Mutating a nanobody against a Flavobacterium HEAT repeat protein

The target is a HEAT repeat domain-containing protein from Flavobacterium, possibly just one domain of it: MIYDNYLFKSKEEVIGLLNTGSSENIITALIGAVNGIDDWFWLEGLCLNYLHHTDFWVSKTAINSLGDIARIHKVLNVEKVLSELKLIKENKLSGLIRETVLDIELFVK

The starting binder is a nanobody: EVQLVESGGGLVQAGGSLRLSCVASGITLSEYLMAWYRQPPGNERDWVATIINGNTTYADSVKGRFTVSRDNAKNTLYLQMNSLEPEDTATYYCWDSTREIWGQGTLVTVSS

This is the structural model for those sequences.
């Protein structure tokens, strides 16, 4: 789902929101960045940064965003991303992780 | 374990330069958001700069005087501080935004 208020055109906008520090703002920043920023390498780094976050919804968003990068940009550092996803042991995320891994394998050349 | 250790602070005269180092272990700097903050004596911690995979952004107060750089071989983040002013006096910290991990800080004192 794309939010009109959450499509960021610049990395500076994303960083500004991240600097506020709240989980809600981090989630918004992740969604808006993936929707608006055309730099897959930067986006991957951003998602991996939040992948193991203590807030469940932040981590969930980071996982889903990696899948979005795969679907949109068709490029990720697959070995790195898969190894990081494998480290997540939260049972509530297992379905999303499985779907995300499948998306990466399907869409990344 | 993720660990951040800052170094390179000290006493310097106004107009001088220092280079701070932040050594990270347990993470690879190229994949993570890193930031520099500073805490002037008796004040709140202020944002200085952010780097994500090589892309840097600076607070207005330091723009043009401070530069963040990275040496991936040493897993080290640098803050080059030029044209230092007494208002730059602060303890400088590395920060990992996701894990909310701060280093112990390194003190920079700029004398007039």
């Amino acid at each position: 789902m794309i939010y009109d208020n959450y499509l960021f055109k610049s990395k500076e906008e994303v960083i500004g929101l991240l600097n506020t520090g709240s989980s809600e703002n981090i989630i918004t920043a992740l969604i808006g960045a993936v929707n608006g920023i055309d730099d897959w390498f930067w986006l991957e780094g951003l998602c991996l940064n939040y992948l193991h976050h203590t807030d469940f919804w932040v981590s969930k968003t980071a996982i889903n965003s990696l899948g979005d990068i795969a679907r949109i940009h068709k490029v990720l550092n697959v070995e790195k991303v898969l190894s990081e996803l494998k480290l997540i042991k939260e049972n509530k995320l297992s379905g999303l992780i499985r779907e995300t891994v499948l998306d990466i394998e399907l869409f990344v050349k | 374990e993720v660990q951040l250790v800052e170094s390179g602070g000290g006493l310097v005269q106004a107009g001088g330069s220092l280079r701070l180092s932040c050594v990270a272990s347990g993470i690879t700097l190229s994949e993570y958001l890193m930031a520099w903050y500073r805490q002037p004596p008796g004040n709140e911690r202020d944002w200085v700069a952010t780097i994500i995979n090589g892309n840097t952004t600076y607070a207005d107060s330091v723009k043009g005087r401070f530069t963040v750089s990275r040496d991936n071989a040493k897993n080290t983040l640098y803050l080059q501080m030029n044209s230092l002013e007494p208002e730059d006096t602060a303890t400088y910290y590395c920060w990992d935004s996701t894990r909310e991990i701060w280093g112990q800080g390194t003190l920079v004192t700029v004398s007039s």

Residues are numbered sequentially along each chain, not by an antibody scheme. All structures here are computed, and every effect on binding is a judgment drawn from a modelled interface, not a measurement.

The nanobody sits against a largely helical surface. In its CDR2 loop, Thr50 packs on target Ile15, Ile52 on Trp42 and Leu46, Asn53 on Phe41 and Gly45, Asn55 on Lys11 and Trp42, and Thr57 on Glu12 and Ile15. Target Asn49 makes hydrogen bonds with the backbone of CDR1's Leu33 and with CDR3's Ser97 and Thr98. Binder Tyr32 rests on target Leu48 and Asn49, and framework Trp47 on target Asn19. Each candidate is compared with the baseline, the best design so far.

What does I52L do in CDR2? The candidate is predicted to bind more weakly. Ile52 packs on target Trp42 and Leu46, but with leucine the complex has no reliable pose. The two side chains are the same size, so branching may matter in this setting.

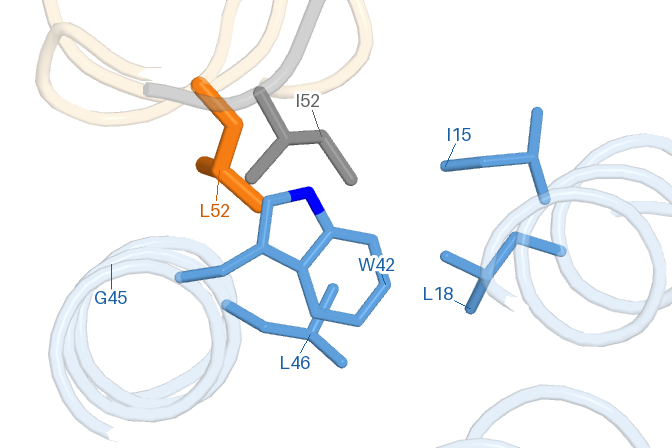
I52L near target Trp42 and Leu46, with the old side chain gray, the new one orange and target residues blue. Each close-up shows one of several predicted models, with close polar atoms joined by dashes; only those that persist from model to model count as bonds in the text.

How about E31L, in CDR1? Predicted binding is weaker. Glu31 only grazes target Lys80, and the leucine version cannot be placed confidently. Losing an acid near a lysine may cost something, though so faint a contact explains little.

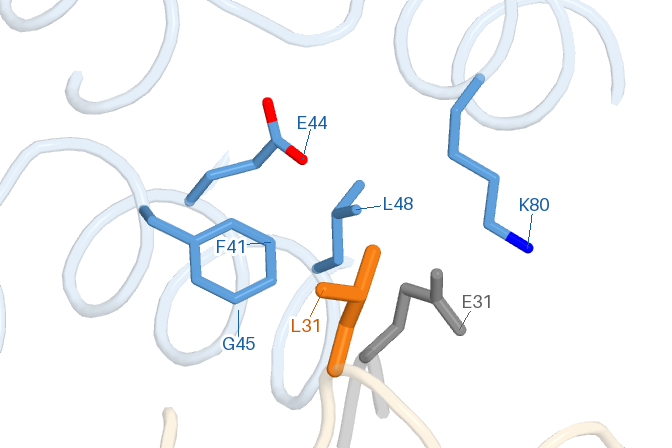
E31L near target Lys80, with the variant overlaid on the earlier pose.

What happens with N53R, in CDR2? This candidate is predicted to bind far more tightly and becomes the baseline. Like asparagine, arginine hydrogen-bonds to the backbone of target Phe41 and packs on Phe41 and Gly45. Its long, positive side chain also forms a salt bridge with target Glu44, the likely source of the gain. Binder Ile52 now touches target Ile15 too.

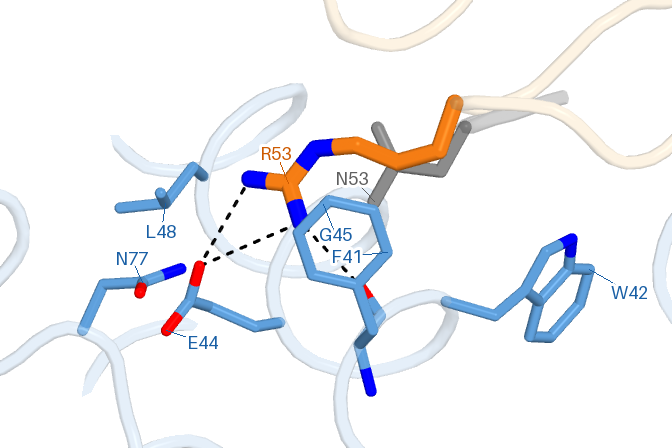
N53R with target Phe41, Glu44 and Gly45.

And I52Y? The prediction is much weaker binding. Isoleucine lies against target Ile15 and Trp42, while tyrosine leaves no trustworthy pose. Its large ring may not fit between them.

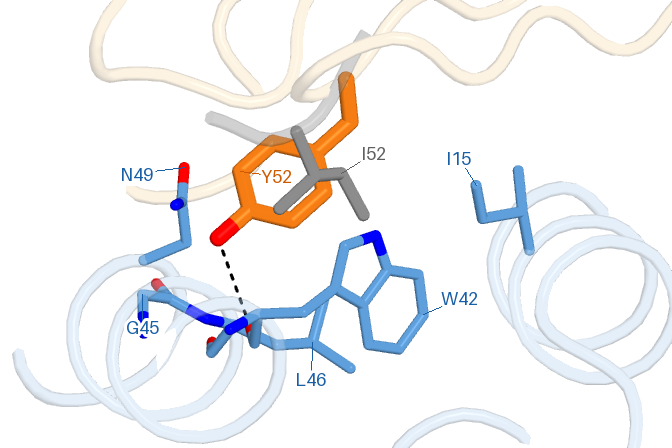
I52Y with target Ile15, Trp42 and Leu46.

What if I52L, N55D and T57I come together in CDR2? The trio is predicted to bind more tightly and is carried forward. Leu52 trades target Ile15 for Gly45 and Leu46 while keeping Trp42. Asp55 stays on Trp42 and turns a packing contact with Lys11 into a salt bridge, though it lies near the like-charged target Asp39. Ile57 packs on Lys11 and Glu12, where threonine met Glu12 and Ile15.

Elsewhere, binder Tyr32 loses its packing, Thr98 bonds to the backbone of target Asn49, and Glu31 nears target Glu84. No single mutation can take the credit. I52L alone was unfavorable in the starting design, so either its surroundings change its effect or its partners outweigh it.

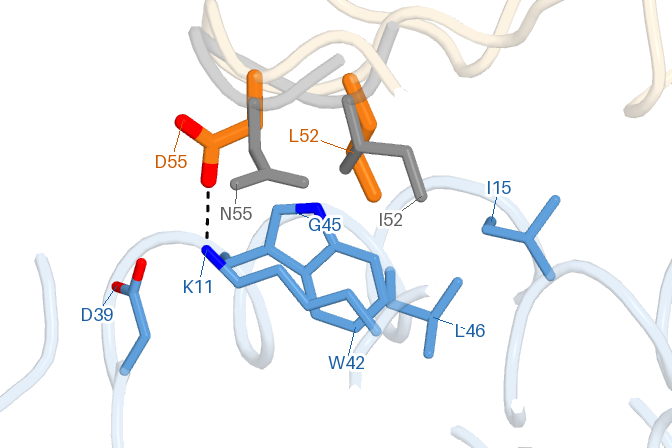
I52L and N55D with target Lys11, Asp39, Trp42 and Leu46.

Where does G54D, in the same loop, take us? To tighter predicted binding and a new baseline. Glycine has no steady contact, and aspartate merely brushes target Phe41. Binder Asp55 gains packing on Lys11 and Glu31 moves clear of Glu84, but Arg53 loses its bond to the Phe41 backbone. These contacts offer no clear explanation; replacing a flexible glycine may alter how the loop sits.

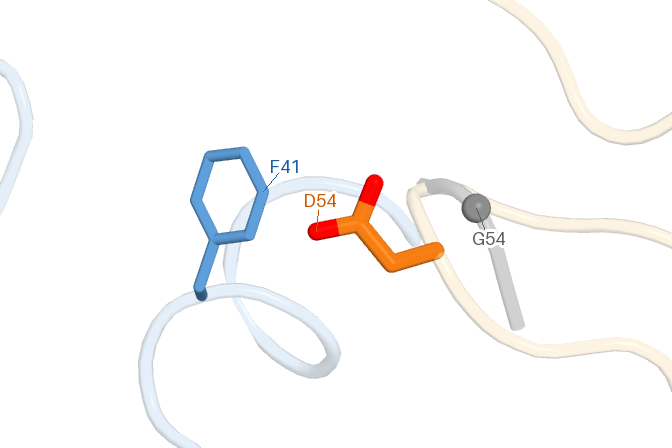
G54D beside target Phe41.

What comes of T98S, in CDR3? It is predicted to bind more tightly, and the mutation stays. Serine only packs on target Asn49, where threonine made a hydrogen bond. However, binder Arg53 recovers its bond to Phe41 and Glu100 gains one to target His53, while Ile57 loses touch with Ile15. Removing a methyl group perhaps lets the interface settle differently.

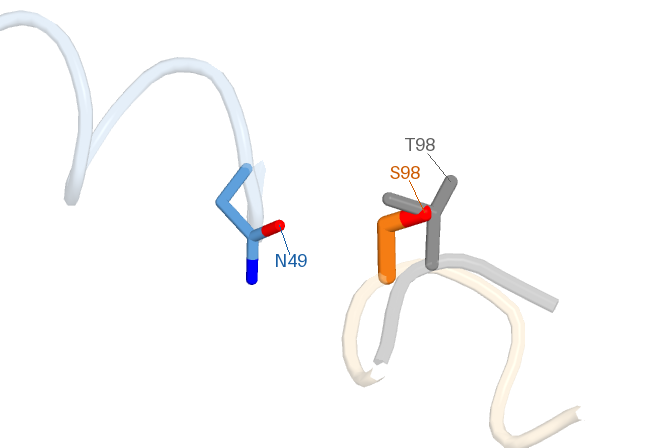
T98S beside target Asn49.

Does D55S change anything? Predicted binding is about the same, so aspartate remains. Serine replaces the salt bridge to target Lys11 with a hydrogen bond and gives up packing on Lys11 and Trp42. It also removes the negative charge near target Asp39, so loss and relief may cancel.

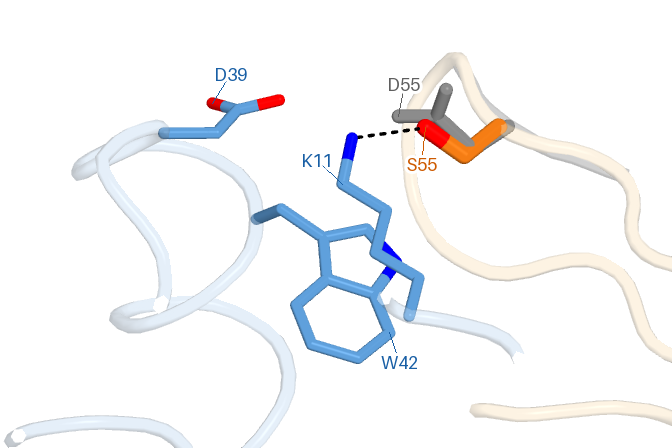
D55S with target Lys11, Asp39 and Trp42.

What about L33M, in CDR1? Binding is predicted to be essentially unchanged, and leucine stays. Methionine keeps the backbone hydrogen bond to target Asn49 and adds packing on Leu18, Leu46, Asn49 and Tyr50. The flexible chain seems to fit, but extra contacts need not bring an advantage.

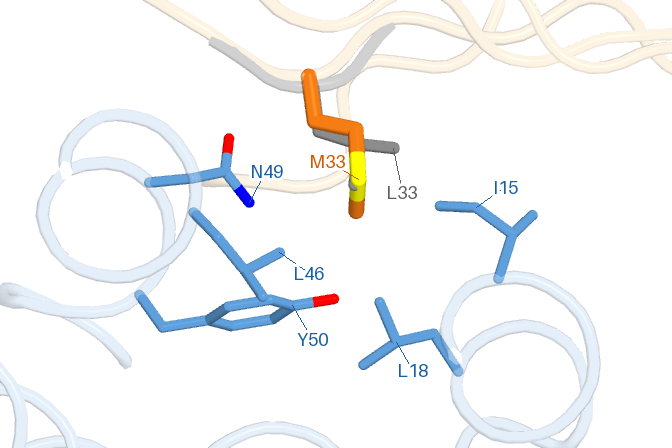
L33M with target Leu18, Leu46, Asn49 and Tyr50.

How does D54Y fare? It is predicted to bind far more weakly. Aspartate hardly reaches target Phe41, and with tyrosine no dependable pose emerges. The ring or the lost charge may disturb the loop, but the contacts cannot tell us.

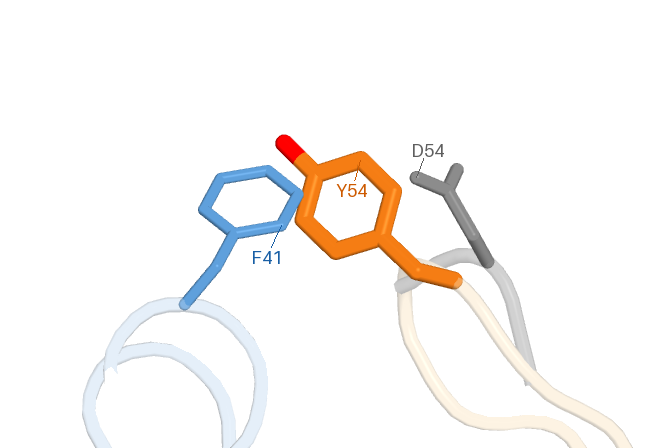
D54Y near target Phe41, with the variant overlaid on the earlier pose.

What do Y32T, L33W and L52Y do together? Predicted binding is much weaker, and the pose is uncertain. In the baseline, Tyr32 skims target Asn49, Leu33 bonds to it through the backbone, and Leu52 packs on Trp42, Gly45 and Leu46. The new rings may crowd this surface, as I52Y suggested, though the blame cannot be divided.

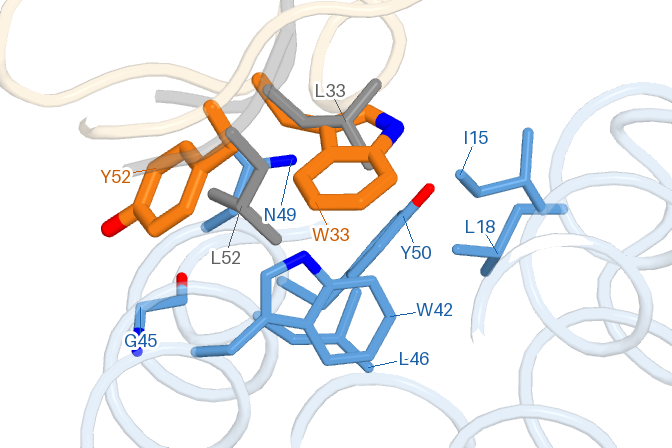
L33W and L52Y with target Trp42, Leu46, Asn49 and Tyr50.

And T50L, in CDR2? Much weaker binding is predicted. Threonine packs on target Ile15, whereas leucine yields no credible placement. A greasy neighbor might seem to invite leucine, but there may be room only for a short side chain.

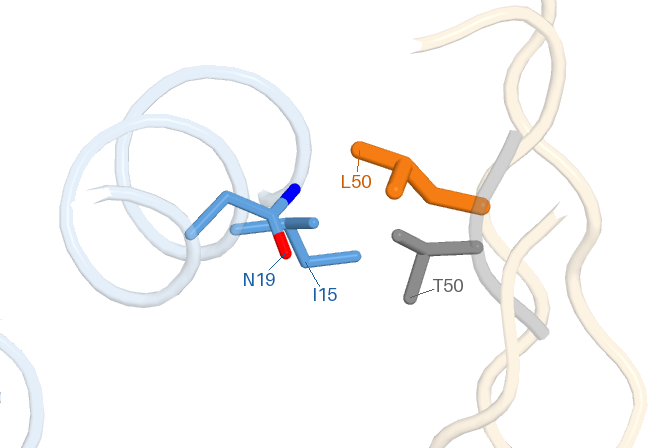
T50L with target Ile15 and Asn19.

What follows from combining L33F, L52A and D55N? The candidate is predicted to bind far more weakly. Phe33 keeps the backbone bond and spreads over target Ile15, Leu18, Trp42, Gly45, Leu46 and Asn49. Ala52 retains only Trp42, and Asn55 swaps the Lys11 salt bridge for a hydrogen bond. Binder Asp54 also approaches target Asp39. Since serine was tolerated at 55, the ring at 33 and the shrinkage at 52 are likelier causes, but neither is isolated.

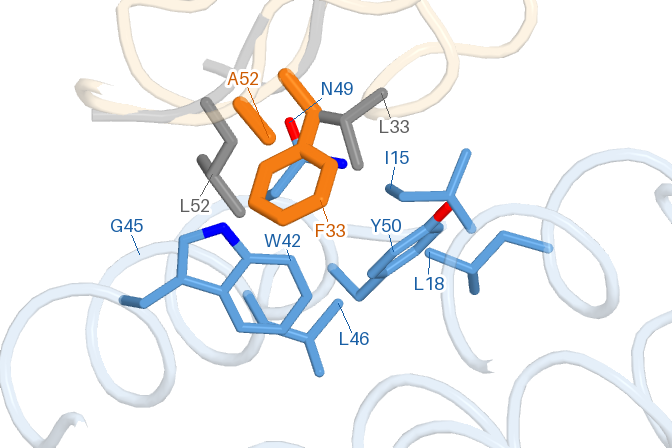
L33F and L52A with target Ile15, Leu18, Trp42, Leu46 and Asn49.

What is the effect of D54E? Predicted binding holds about level, and Asp54 is kept. Glutamate loses even the faint touch on target Phe41, which suggests that this contact matters little and that either acid serves.

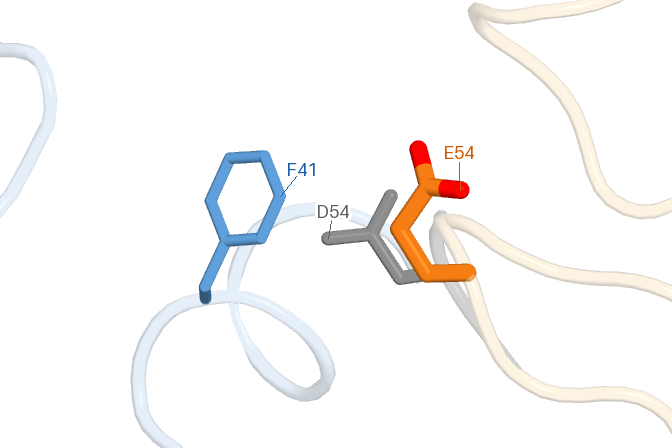
D54E beside target Phe41.

How do D55A, I57L and S97G play out? Together they are predicted to bind much more weakly. Ala55 loses the salt bridge and scarcely meets target Lys11 and Trp42. Leu57 keeps Lys11 and Glu12 and adds Ile15. Gly97 gives up serine's hydrogen bond to Asn49, although Ser98 gains a backbone bond there. Removing the polar side chains plausibly hurts, but their effects cannot be separated from that of I57L.

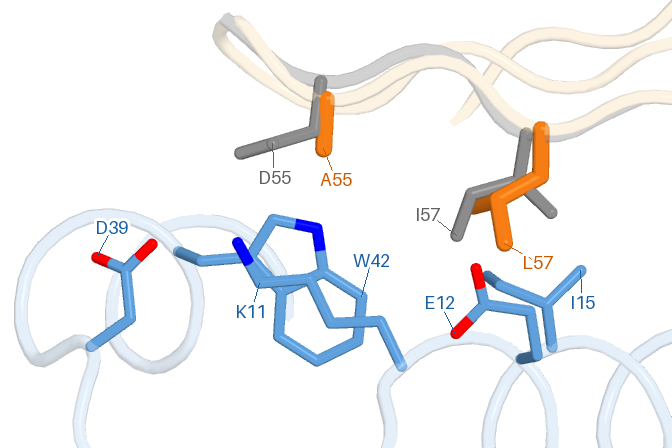
I57L and D55A with target Lys11, Glu12, Ile15 and Trp42.

What does D54F give? Far weaker predicted binding. Aspartate's light touch on target Phe41 gives way to an unresolved pose. Phenylalanine behaves like tyrosine here, so the tyrosine hydroxyl is probably not the trouble.

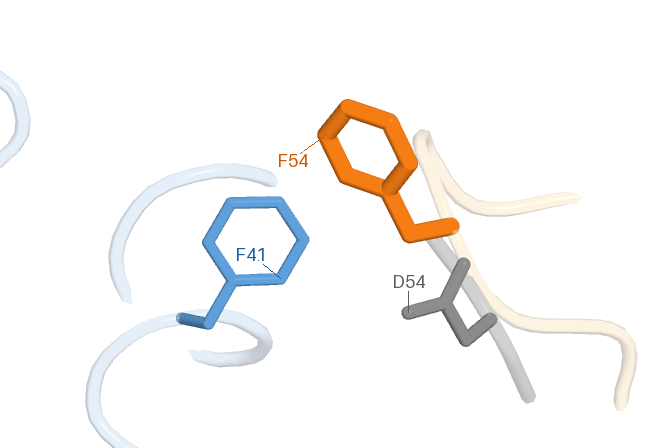
D54F beside target Phe41.

How does L33Y compare? It is predicted to bind far more weakly. Tyrosine packs on target Ile15, Leu18, Asn49 and Tyr50, and binder Tyr32 regains its packing. But the backbone bond to Asn49 disappears, as does a baseline salt bridge between binder Glu31 and target Lys80. The rigid ring may displace CDR1 where flexible methionine does not.

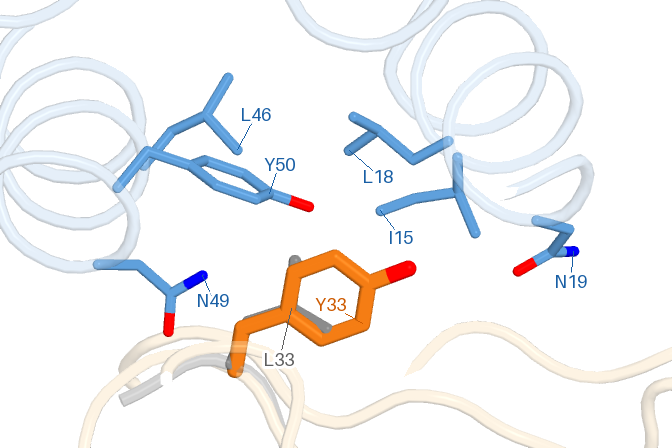
L33Y with target Ile15, Leu18, Asn49 and Tyr50.

What results from E31Y, L33V and L52W? Predicted binding is much weaker, with no convincing pose. The mutations replace Glu31, which pairs with target Lys80 near Glu84; Leu33, whose backbone bonds to Asn49; and Leu52, which packs on Trp42, Gly45 and Leu46. Bulk at 52 and the lost acid echo earlier setbacks, but any of the three could contribute.

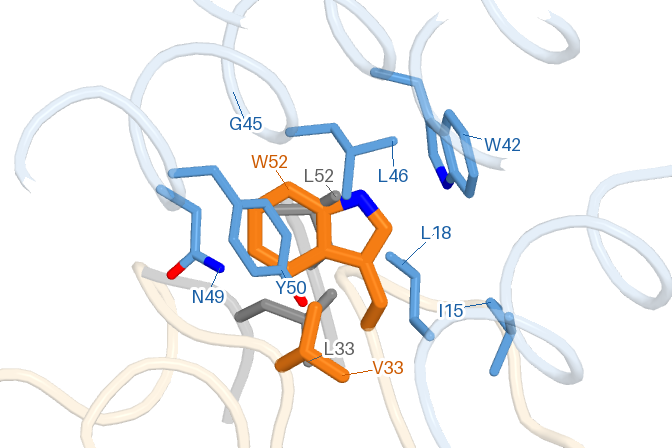
L52W and L33V with target Trp42, Gly45, Leu46 and Asn49.

The best design overall carries I52L, N53R, G54D, N55D, T57I and T98S. It has a confidently modelled interface and is predicted to bind far more tightly than the start: EVQLVESGGGLVQAGGSLRLSCVASGITLSEYLMAWYRQPPGNERDWVATILRDDTIYADSVKGRFTVSRDNAKNTLYLQMNSLEPEDTATYYCWDSSREIWGQGTLVTVSS

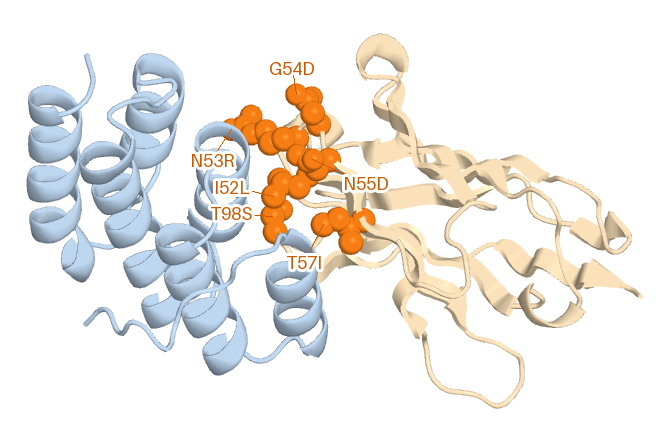
The final complex, with the target pale blue, the binder pale orange and side chains that differ from the start as orange spheres.

So what does this target want? The predictions favor a hydrophobic center with polar partners around it. Binder position 52 suits a medium aliphatic side chain against target Trp42 and Leu46, with leucine appearing favorable only alongside other changes. Thr50 and framework Trp47 cover target Ile15, and Ile57 lies on Lys11 and Glu12. The clearest single gain is Arg53, reaching target Glu44. Position 54 favors an acid, 55 accepts aspartate or serine facing target Lys11, and Glu31 complements target Lys80. Around target Asn49, the predictions favor leucine or methionine at 33 with its backbone bond intact, and serines at 97 and 98.

They disfavor aromatic rings at 33, 52 and 54, and leucine at 31 or 50. Added packing is a poor guide here, especially when it comes at the cost of existing hydrogen bonds and salt bridges.